# Side-chain substitutions in a minibinder against a Psychromonas cyclic diguanosine monophosphate-binding protein

The target was the cyclic diguanosine monophosphate-binding protein from Psychromonas.

Target sequence: MSERRKFSRISFSGHCYLSEKVDTQETQWNSELLDISLNGALIKRPDQWQDHDNKALQFNLKFENSDVELRIKSVVCHQEKTCLGIKFIALSLESISHIKRLVQLNLADESLLNREISQLINIDPE

Starting minibinder sequence: GMIMKEFEINGKEYLIIVWRQDGEYQVLILEKKDGIYYIIFSLKTKDYEEFIEKIREFLKKLKNQ

This is the structural model for those sequences.
Amino acid sequence: MSERRKFSRISFSGHCYLSEKVDTQETQWNSELLDISLNGALIKRPDQWQDHDNKALQFNLKFENSDVELRIKSVVCHQEKTCLGIKFIALSLESISHIKRLVQLNLADESLLNREISQLINIDPE
Amino acid sequence: GMIMKEFEINGKEYLIIVWRQDGEYQVLILEKKDGIYYIIFSLKTKDYEEFIEKIREFLKKLKNQ
């Protein structure tokens, strides 16, 4: 066994919960993280979750063996038999940084892309 | 790497994040309000020319608002 090194990705043992506040009442659903990206997450369907329309709720993620806890304004965009799809609405810079570090990115040489993006965000035709 | 750039249009602050994963180009454009970044655009595609054009179109919409 000499191998390897797997990509560092969030294990399926990452604990998370959803919280939703309606008026003065807050409901929480515990779950496990299945996958995560900068725009969203896939989580195990919580045992007590019943499908419903949601406007916005908090996705809370605490990693095992870490003091890091992320709180991300989100919506549930897919409600499936075994999982929920979470779409992020608003992120702090801290959340962006932590998710970036946790996501396995196989990044290509981006020198040309970097230049193109710089040109696109510059509105002055200089 | 991941490309991250801050920019401003019409007095509003934005962040664009671009990366490539699993052969797909991906972008987020976020608007910064009071230290919080709100996702206002995202796209994932294998087509480089579509990727660039869709970003250009969205940025033009921001400039024209």

All structures and outcomes described here are predictions from a structural model, plausible but not verified by experiment.

1. The first round applied p.Ile17Leu/p.Tyr48Arg to the starting binder, which served as the initial template. Ile17, in the second strand, had rested against target Ile96, while Tyr48, in the helix, had only grazed target Leu113 and Glu116. The predicted effect on binding was an improvement, and the variant became the template. Leu17 kept the Ile96 contact, and Arg48 lay against Leu113 and took over the salt bridge to Glu116 from binder Arg56. Arginine plausibly suited this mix of nonpolar surface and negative charge, but neither substitution was tested alone.

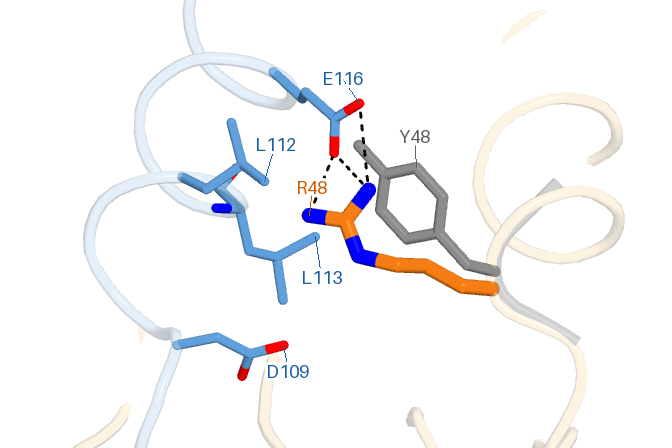
The p.Tyr48Arg site, with the old side chain in gray, the new one in orange, and target Asp109, Leu112, Leu113 and Glu116 in blue. These views use one predicted model apiece and draw its polar contacts as dashes; the text counts only contacts that most of the models share.

2. In p.Met2Arg/p.Leu28Asp, the residues replaced were Met2, in the N-terminal loop against target Lys100, and Leu28, in the third strand against target Leu38 and Asn39. The variant was predicted to lose much of its affinity and was discarded. It could not be placed reliably on the target. Arginine near a lysine and aspartate against a leucine could each have been unfavorable, and their effects were not separated.

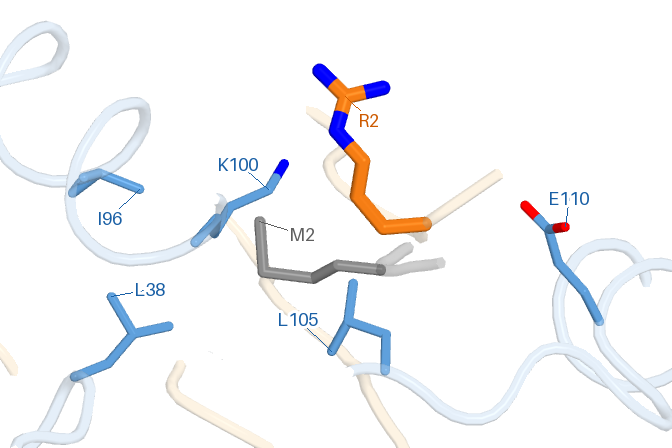
The p.Met2Arg site with target Leu38, Ile96, Lys100, Leu105 and Glu110.

3. Substitution p.Lys5Ile replaced a first-strand residue that had hydrogen-bonded to target Asn114 and Ser118 and touched Ile117 and Ile121. It made modelled binding essentially no different, and the template stood. Ile5 retained only the Ile121 contact, suggesting that the hydrogen bonds had offered little net benefit, as is common where water competes for them.

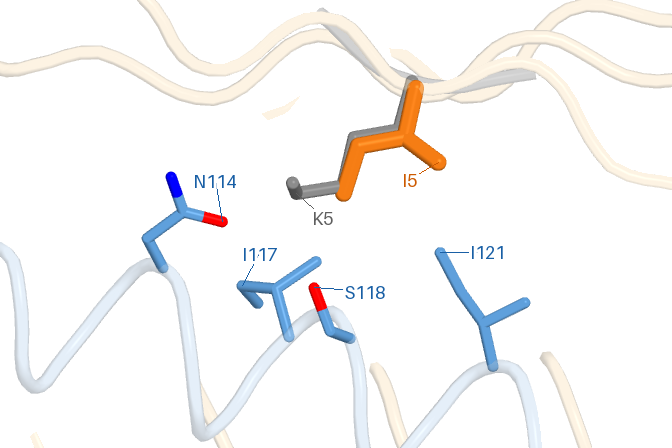
The p.Lys5Ile site with target Asn114, Ile117, Ser118 and Ile121.

4. Substitution p.Tyr37Ile fell in the fourth strand, where Tyr37 had formed a main-chain hydrogen bond with target Leu91 and leaned on Leu93. Against the template, the computed effect was a large reduction in binding, and the variant was dropped. Ile37 kept both interactions, and binder Ile39 even gained contact with Leu91, so the contacts did not explain the loss. A shorter, β-branched side chain may have fitted less well than a flat ring.

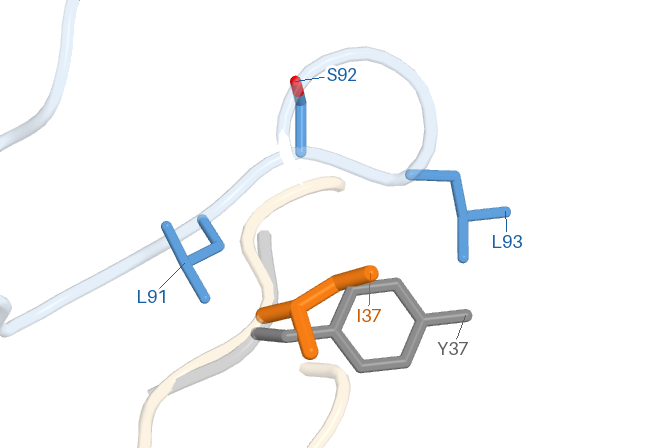
The p.Tyr37Ile site with target Leu91, Ser92 and Leu93.

5. The same tyrosine, with its contacts to target Leu91 and Leu93, was next replaced through p.Tyr37Phe. This variant was expected to keep the affinity of the template, which stayed in place. Phe37 preserved both interactions. Together with the previous round, this suggested that the aromatic ring mattered and its hydroxyl did not.

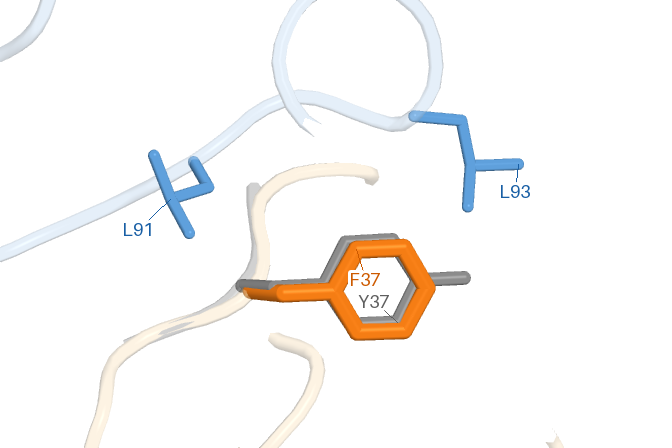
The p.Tyr37Phe site with target Leu91 and Leu93.

6. Substitution p.Leu28Phe enlarged the binder side chain facing target Leu38 and Asn39. It made predicted binding weaker and was not kept. Phe28 held those contacts and also reached target Leu91, but binder Ile39 parted from target Phe88. The ring may have crowded a space better matched to leucine.

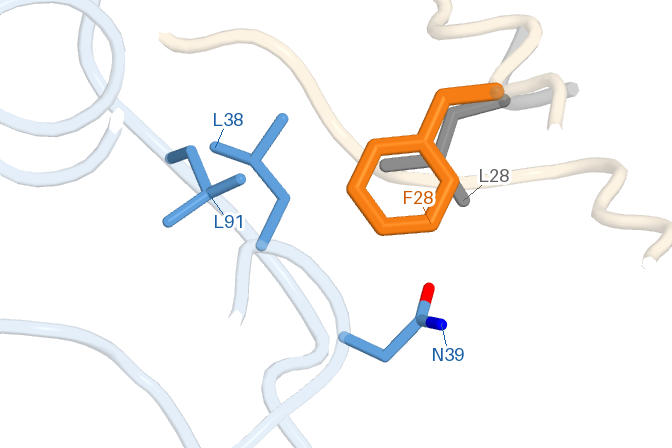
The p.Leu28Phe site with target Leu38, Asn39 and Leu91.

7. Near the end of the binder helix, p.Lys63Arg replaced a lysine lying against target Ile123. The modelled effect was neutral, leaving the template unchanged. Arg63 kept that contact and added a hydrogen bond to the main chain of target Leu120, which was probably too peripheral to contribute much.

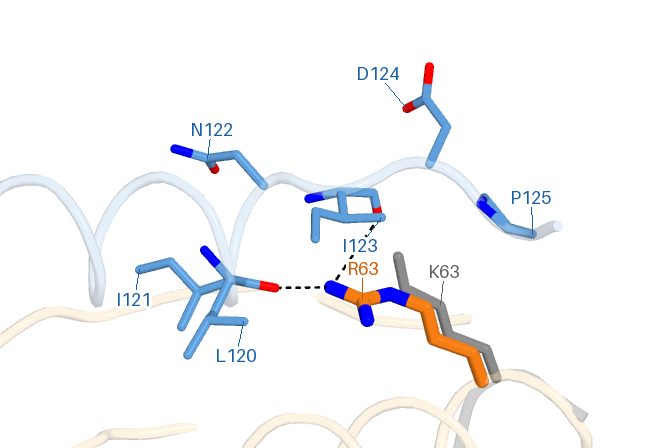
The p.Lys63Arg site with target Leu120 through Pro125.

8. Substitution p.Leu28Lys put a positive charge where leucine had met target Leu38 and Asn39. The variant was predicted to lose affinity heavily and was set aside. No dependable bound arrangement emerged. A likely cause was the cost of stripping water from a charged group in a largely nonpolar site.

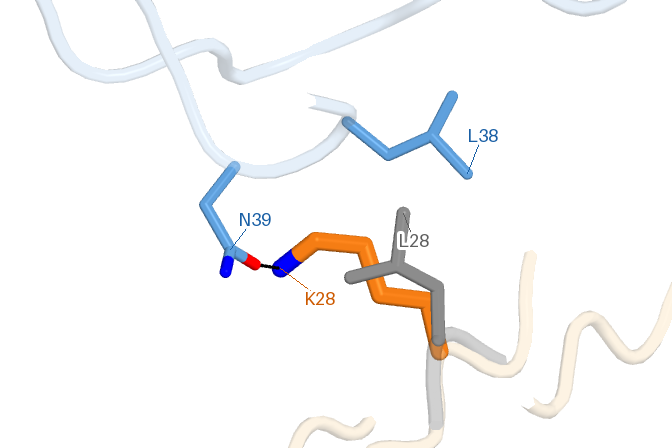
The p.Leu28Lys site with target Leu38 and Asn39.

9. In the first strand, p.Glu6Phe replaced a glutamate that had made only glancing contact with target Ile121. It made computed binding stronger, and the variant became the template. Phe6 settled against target Leu93, while binder Arg20 gained contact with target Ala108, and binder Ile36 with target Ser92. The benefit probably came from covering a hydrophobic side chain that glutamate was poorly suited to engage.

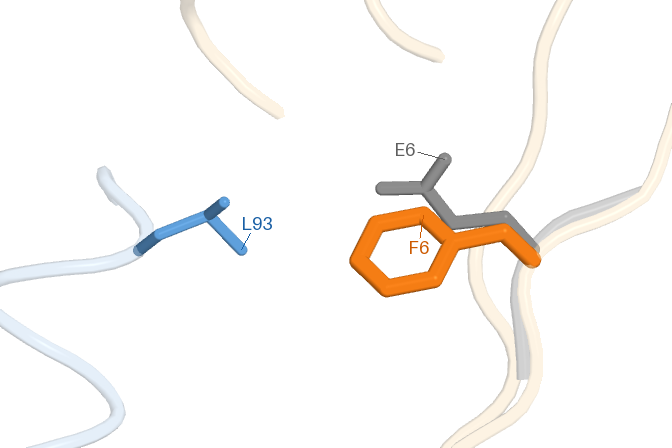
The p.Glu6Phe site with target Leu93.

10. The pair p.Gln21Ser/p.Tyr38Glu altered second-strand Gln21, which had brushed target Arg5, Ser37, Leu105 and Asn106, and fourth-strand Tyr38, which had covered target Ala90. The predicted effect was neutral, and neither substitution was carried forward. Ser21 had no persistent partner, and Glu38 merely skimmed target Ile89 and Ala90. Gains elsewhere, including a main-chain hydrogen bond from binder Gly1 to target Leu105, may have compensated, or the original side chains may have contributed little.

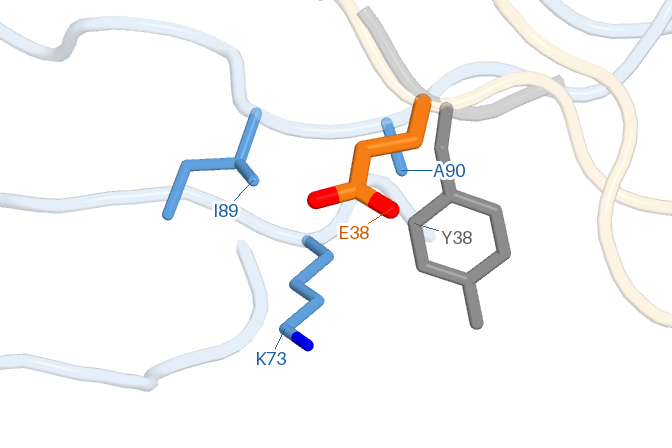
The p.Tyr38Glu site with target Lys73, Ile89 and Ala90.

11. Substitution p.Ile3Val shortened a first-strand residue that had touched target Leu107, Leu113 and Asn114. The variant was expected to retain about the same affinity, so the template remained. Val3 met Asn114 and Ile117 instead, while binder Lys5 lost target Ile117 and binder Leu30 lost target Leu91. The site appeared to tolerate a smaller nonpolar group.

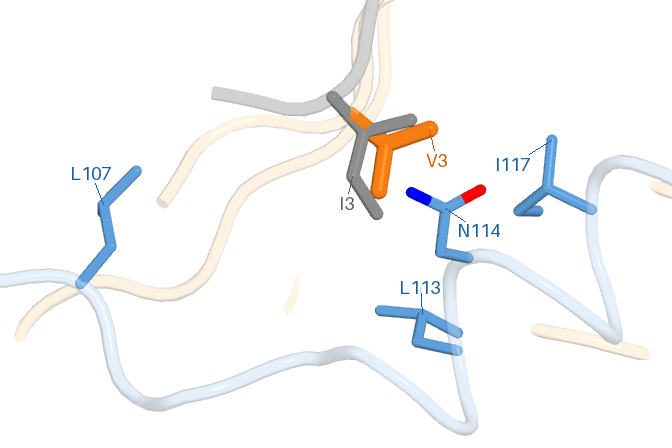
The p.Ile3Val site with target Leu107, Leu113, Asn114 and Ile117.

12. In p.Met4Leu/p.Ile55Met, first-strand Met4 had scarcely reached target Leu93, and helical Ile55 had rested on target Leu120. The pair made predicted binding no different and was not adopted. Leu4 made no lasting contact. Met55 reached both Ile117 and Leu120 of the target, but binder Ile52 lost Leu120 and binder Arg20 lost target Ala108. Nonpolar contact seemed to have been redistributed without net gain.

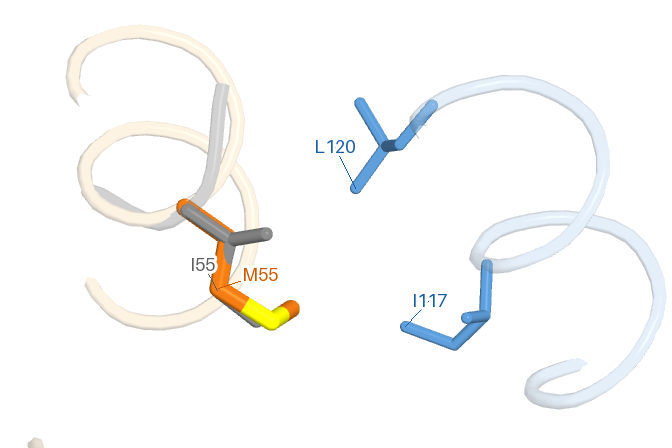
The p.Ile55Met site with target Ile117 and Leu120.

13. The pair p.Ile36Val/p.Ile52Leu changed Ile36, in the fourth strand beside target Ser92, and Ile52, in the helix against target Glu116 and Leu120. Its computed effect was neutral, and the template was retained. Val36 lay only loosely near target Ala90 and Leu91, whereas Leu52 kept the isoleucine's partners. These conservative exchanges apparently preserved what mattered.

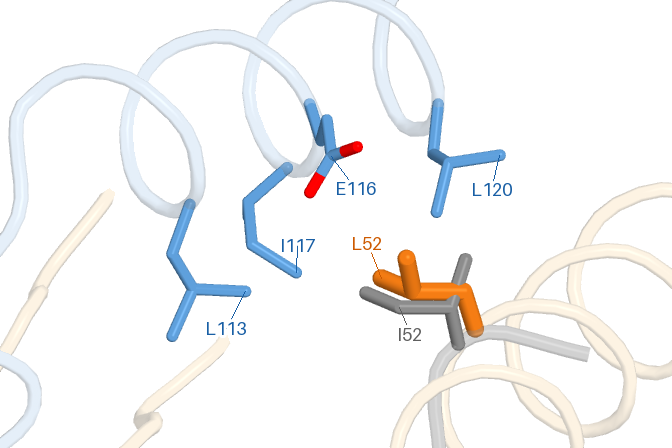
The p.Ile52Leu site with target Leu113, Glu116, Ile117 and Leu120.

14. Substitution p.Val18Tyr placed a large ring in the second strand, where valine had contacted target Ile117. The variant was predicted to lose affinity and was dropped. Tyr18 kept Ile117, added target Leu113 and hydrogen-bonded to target Asn114. Despite further gains by binder Met2 and Phe51, binder Ile3 lost Leu113, and binder Lys5 lost its nonpolar contacts with Ile117 and Ser118. The ring probably made its contacts by displacing well-fitted neighbors.

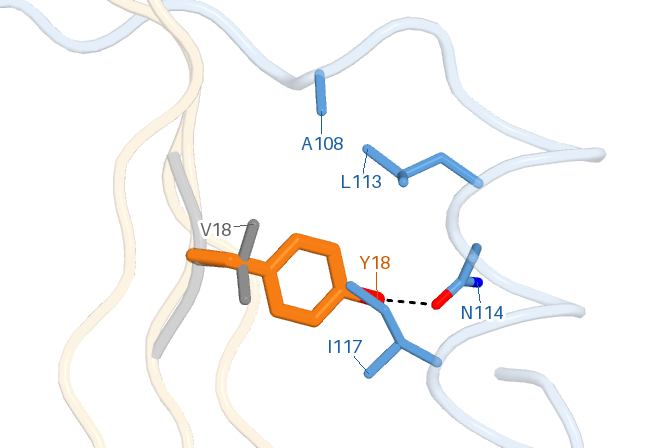
The p.Val18Tyr site with target Ala108, Leu113, Asn114 and Ile117.

15. Substitution p.Leu28Lys was applied again, now to the template carrying Phe6, in which Leu28 still faced target Leu38 and Asn39. It made modelled binding far weaker and was discarded. This time a bound arrangement was obtained, with Lys28 touching both residues and joining binder Gln26 in hydrogen bonding to Asn39. However, binder Arg20, Leu30 and Ile39 lost target Ala108, Leu91 and Phe88, respectively. The new bonds apparently could not repay the burial of a charge and the disturbed packing.

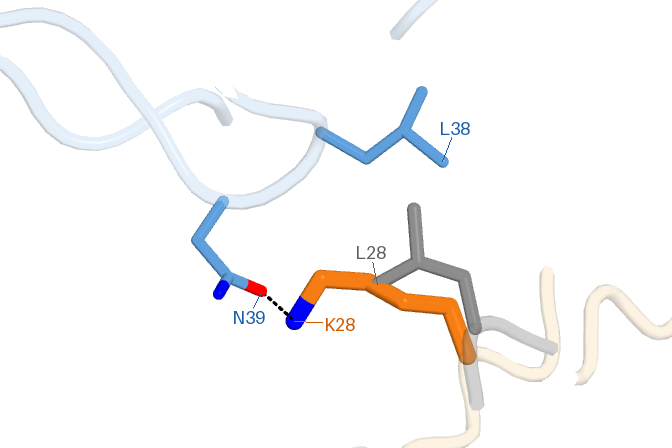
The p.Leu28Lys site with target Leu38 and Asn39.

16. In the second strand, p.Leu15Gln replaced a leucine only marginally in contact with target Leu93 and Ile96. The predicted effect was a reduction in binding, and the template stood. Gln15 was equally marginal, although binder Leu28 lost target Asn39 and binder Arg20 lost target Ala108. The local contacts offered no explanation; leucine may have supported the binder's sheet or its nonpolar face.

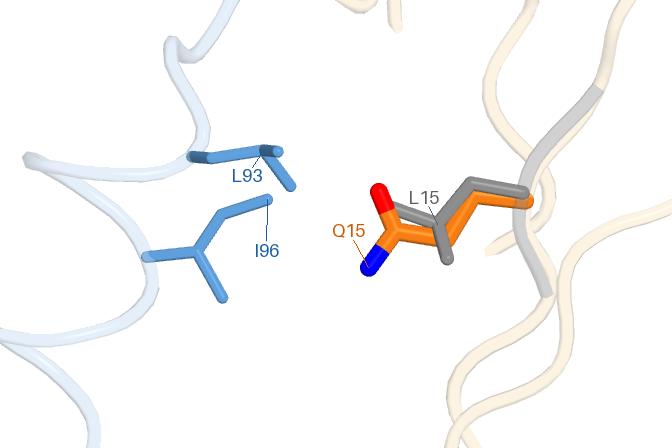
The p.Leu15Gln site with target Leu93 and Ile96.

17. The pair p.Ile3Met/p.Tyr38Phe replaced Ile3, which had met target Leu107, Leu113 and Asn114, and Tyr38, which had met target Ala90. The variant was expected to match the template's affinity and was not carried forward. Met3 shifted to Asn114, Ile117 and Ser118, and Phe38 stayed on Ala90. Binder Phe51 and Ile55 gained nonpolar contacts, while binder Met2 lost target Leu105 and binder Lys5 lost both Ile117 and its hydrogen bond to Asn114. Gains and losses plausibly balanced.

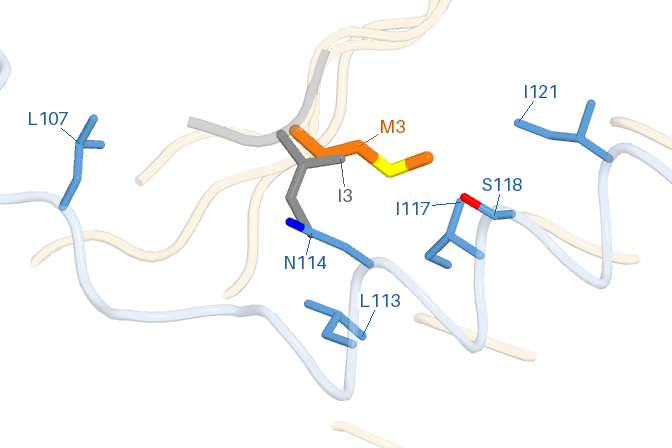
The p.Ile3Met site with target Leu107, Leu113, Asn114, Ile117, Ser118 and Ile121.

18. Substitution p.Ile39Lys altered a fourth-strand residue that had nestled against target Phe88 and Ile89 and formed a main-chain hydrogen bond with Ile89. It made computed binding weaker and was not kept. Lys39 preserved the hydrogen bond but lost the nonpolar contacts, and binder Leu30 lost target Leu91. Strand pairing thus seemed to need support from a hydrophobic side chain.

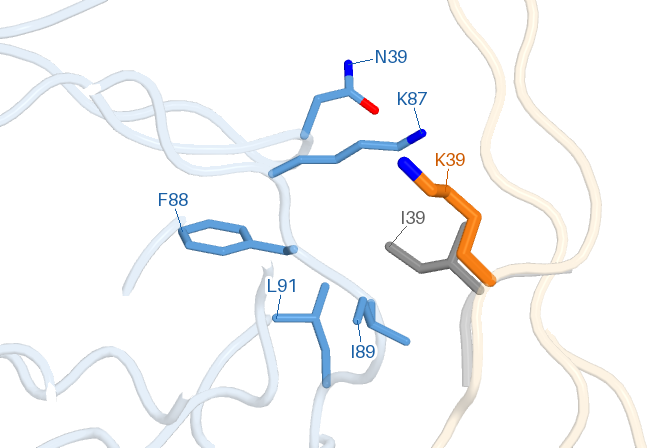
The p.Ile39Lys site with target Asn39, Lys87, Phe88, Ile89 and Leu91.

19. In the second strand, p.Arg20Met replaced a residue that had formed a main-chain hydrogen bond with target Asn106 and touched target Ala108. The predicted effect was an improvement, and the variant became the template. Met20 kept the hydrogen bond and lay against target Leu107 instead of Ala108. An uncharged, flexible side chain probably suited this nonpolar stretch of loop better.

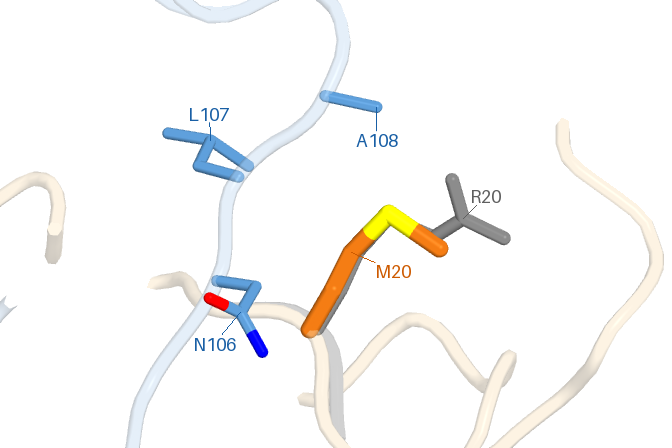
The p.Arg20Met site with target Asn106, Leu107 and Ala108.

The best design overall carried p.Glu6Phe/p.Ile17Leu/p.Arg20Met/p.Tyr48Arg. It was predicted to bind far better than the starting binder, and its interface was modelled with confidence.

Final minibinder sequence: GMIMKFFEINGKEYLILVWMQDGEYQVLILEKKDGIYYIIFSLKTKDREEFIEKIREFLKKLKNQ

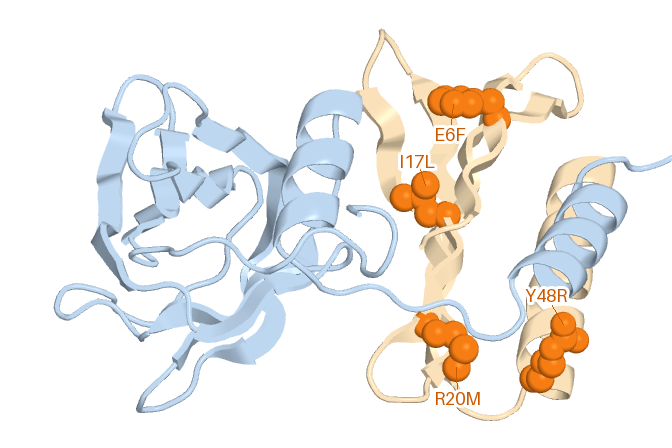
The final complex, with the target in pale blue, the binder in pale orange, and side chains that differ from the start as orange spheres.

The predictions favored a mainly hydrophobic binder face, aligned by main-chain hydrogen bonds from binder positions 37 and 39 to target Leu91 and Ile89, and from position 20 to target Asn106. The most demanding position tested was 28, where leucine against target Leu38 and Asn39 did better than phenylalanine and far better than lysine. Position 37 favored an aromatic ring beside target Leu93, and position 39 favored isoleucine over lysine at target Phe88 and Ile89. Position 18 did better with compact valine than with tyrosine at target Ile117, and position 15 with leucine than with glutamine.

The clearest predicted gains came from replacing charged residues near target leucines with nonpolar ones: phenylalanine at binder position 6 for Leu93, and methionine at position 20 for Leu107. Arg48, paired with target Glu116, was favored together with Leu17, although their shares remained unknown. Binder positions 3, 5, 38, 52, 55 and 63 tolerated the alternatives tried. The predictions argued against charges in nonpolar sites, extra bulk at positions 18 and 28, and loss of the ring at position 37, and they gave little reason to seek added side-chain hydrogen bonds at the expense of existing packing.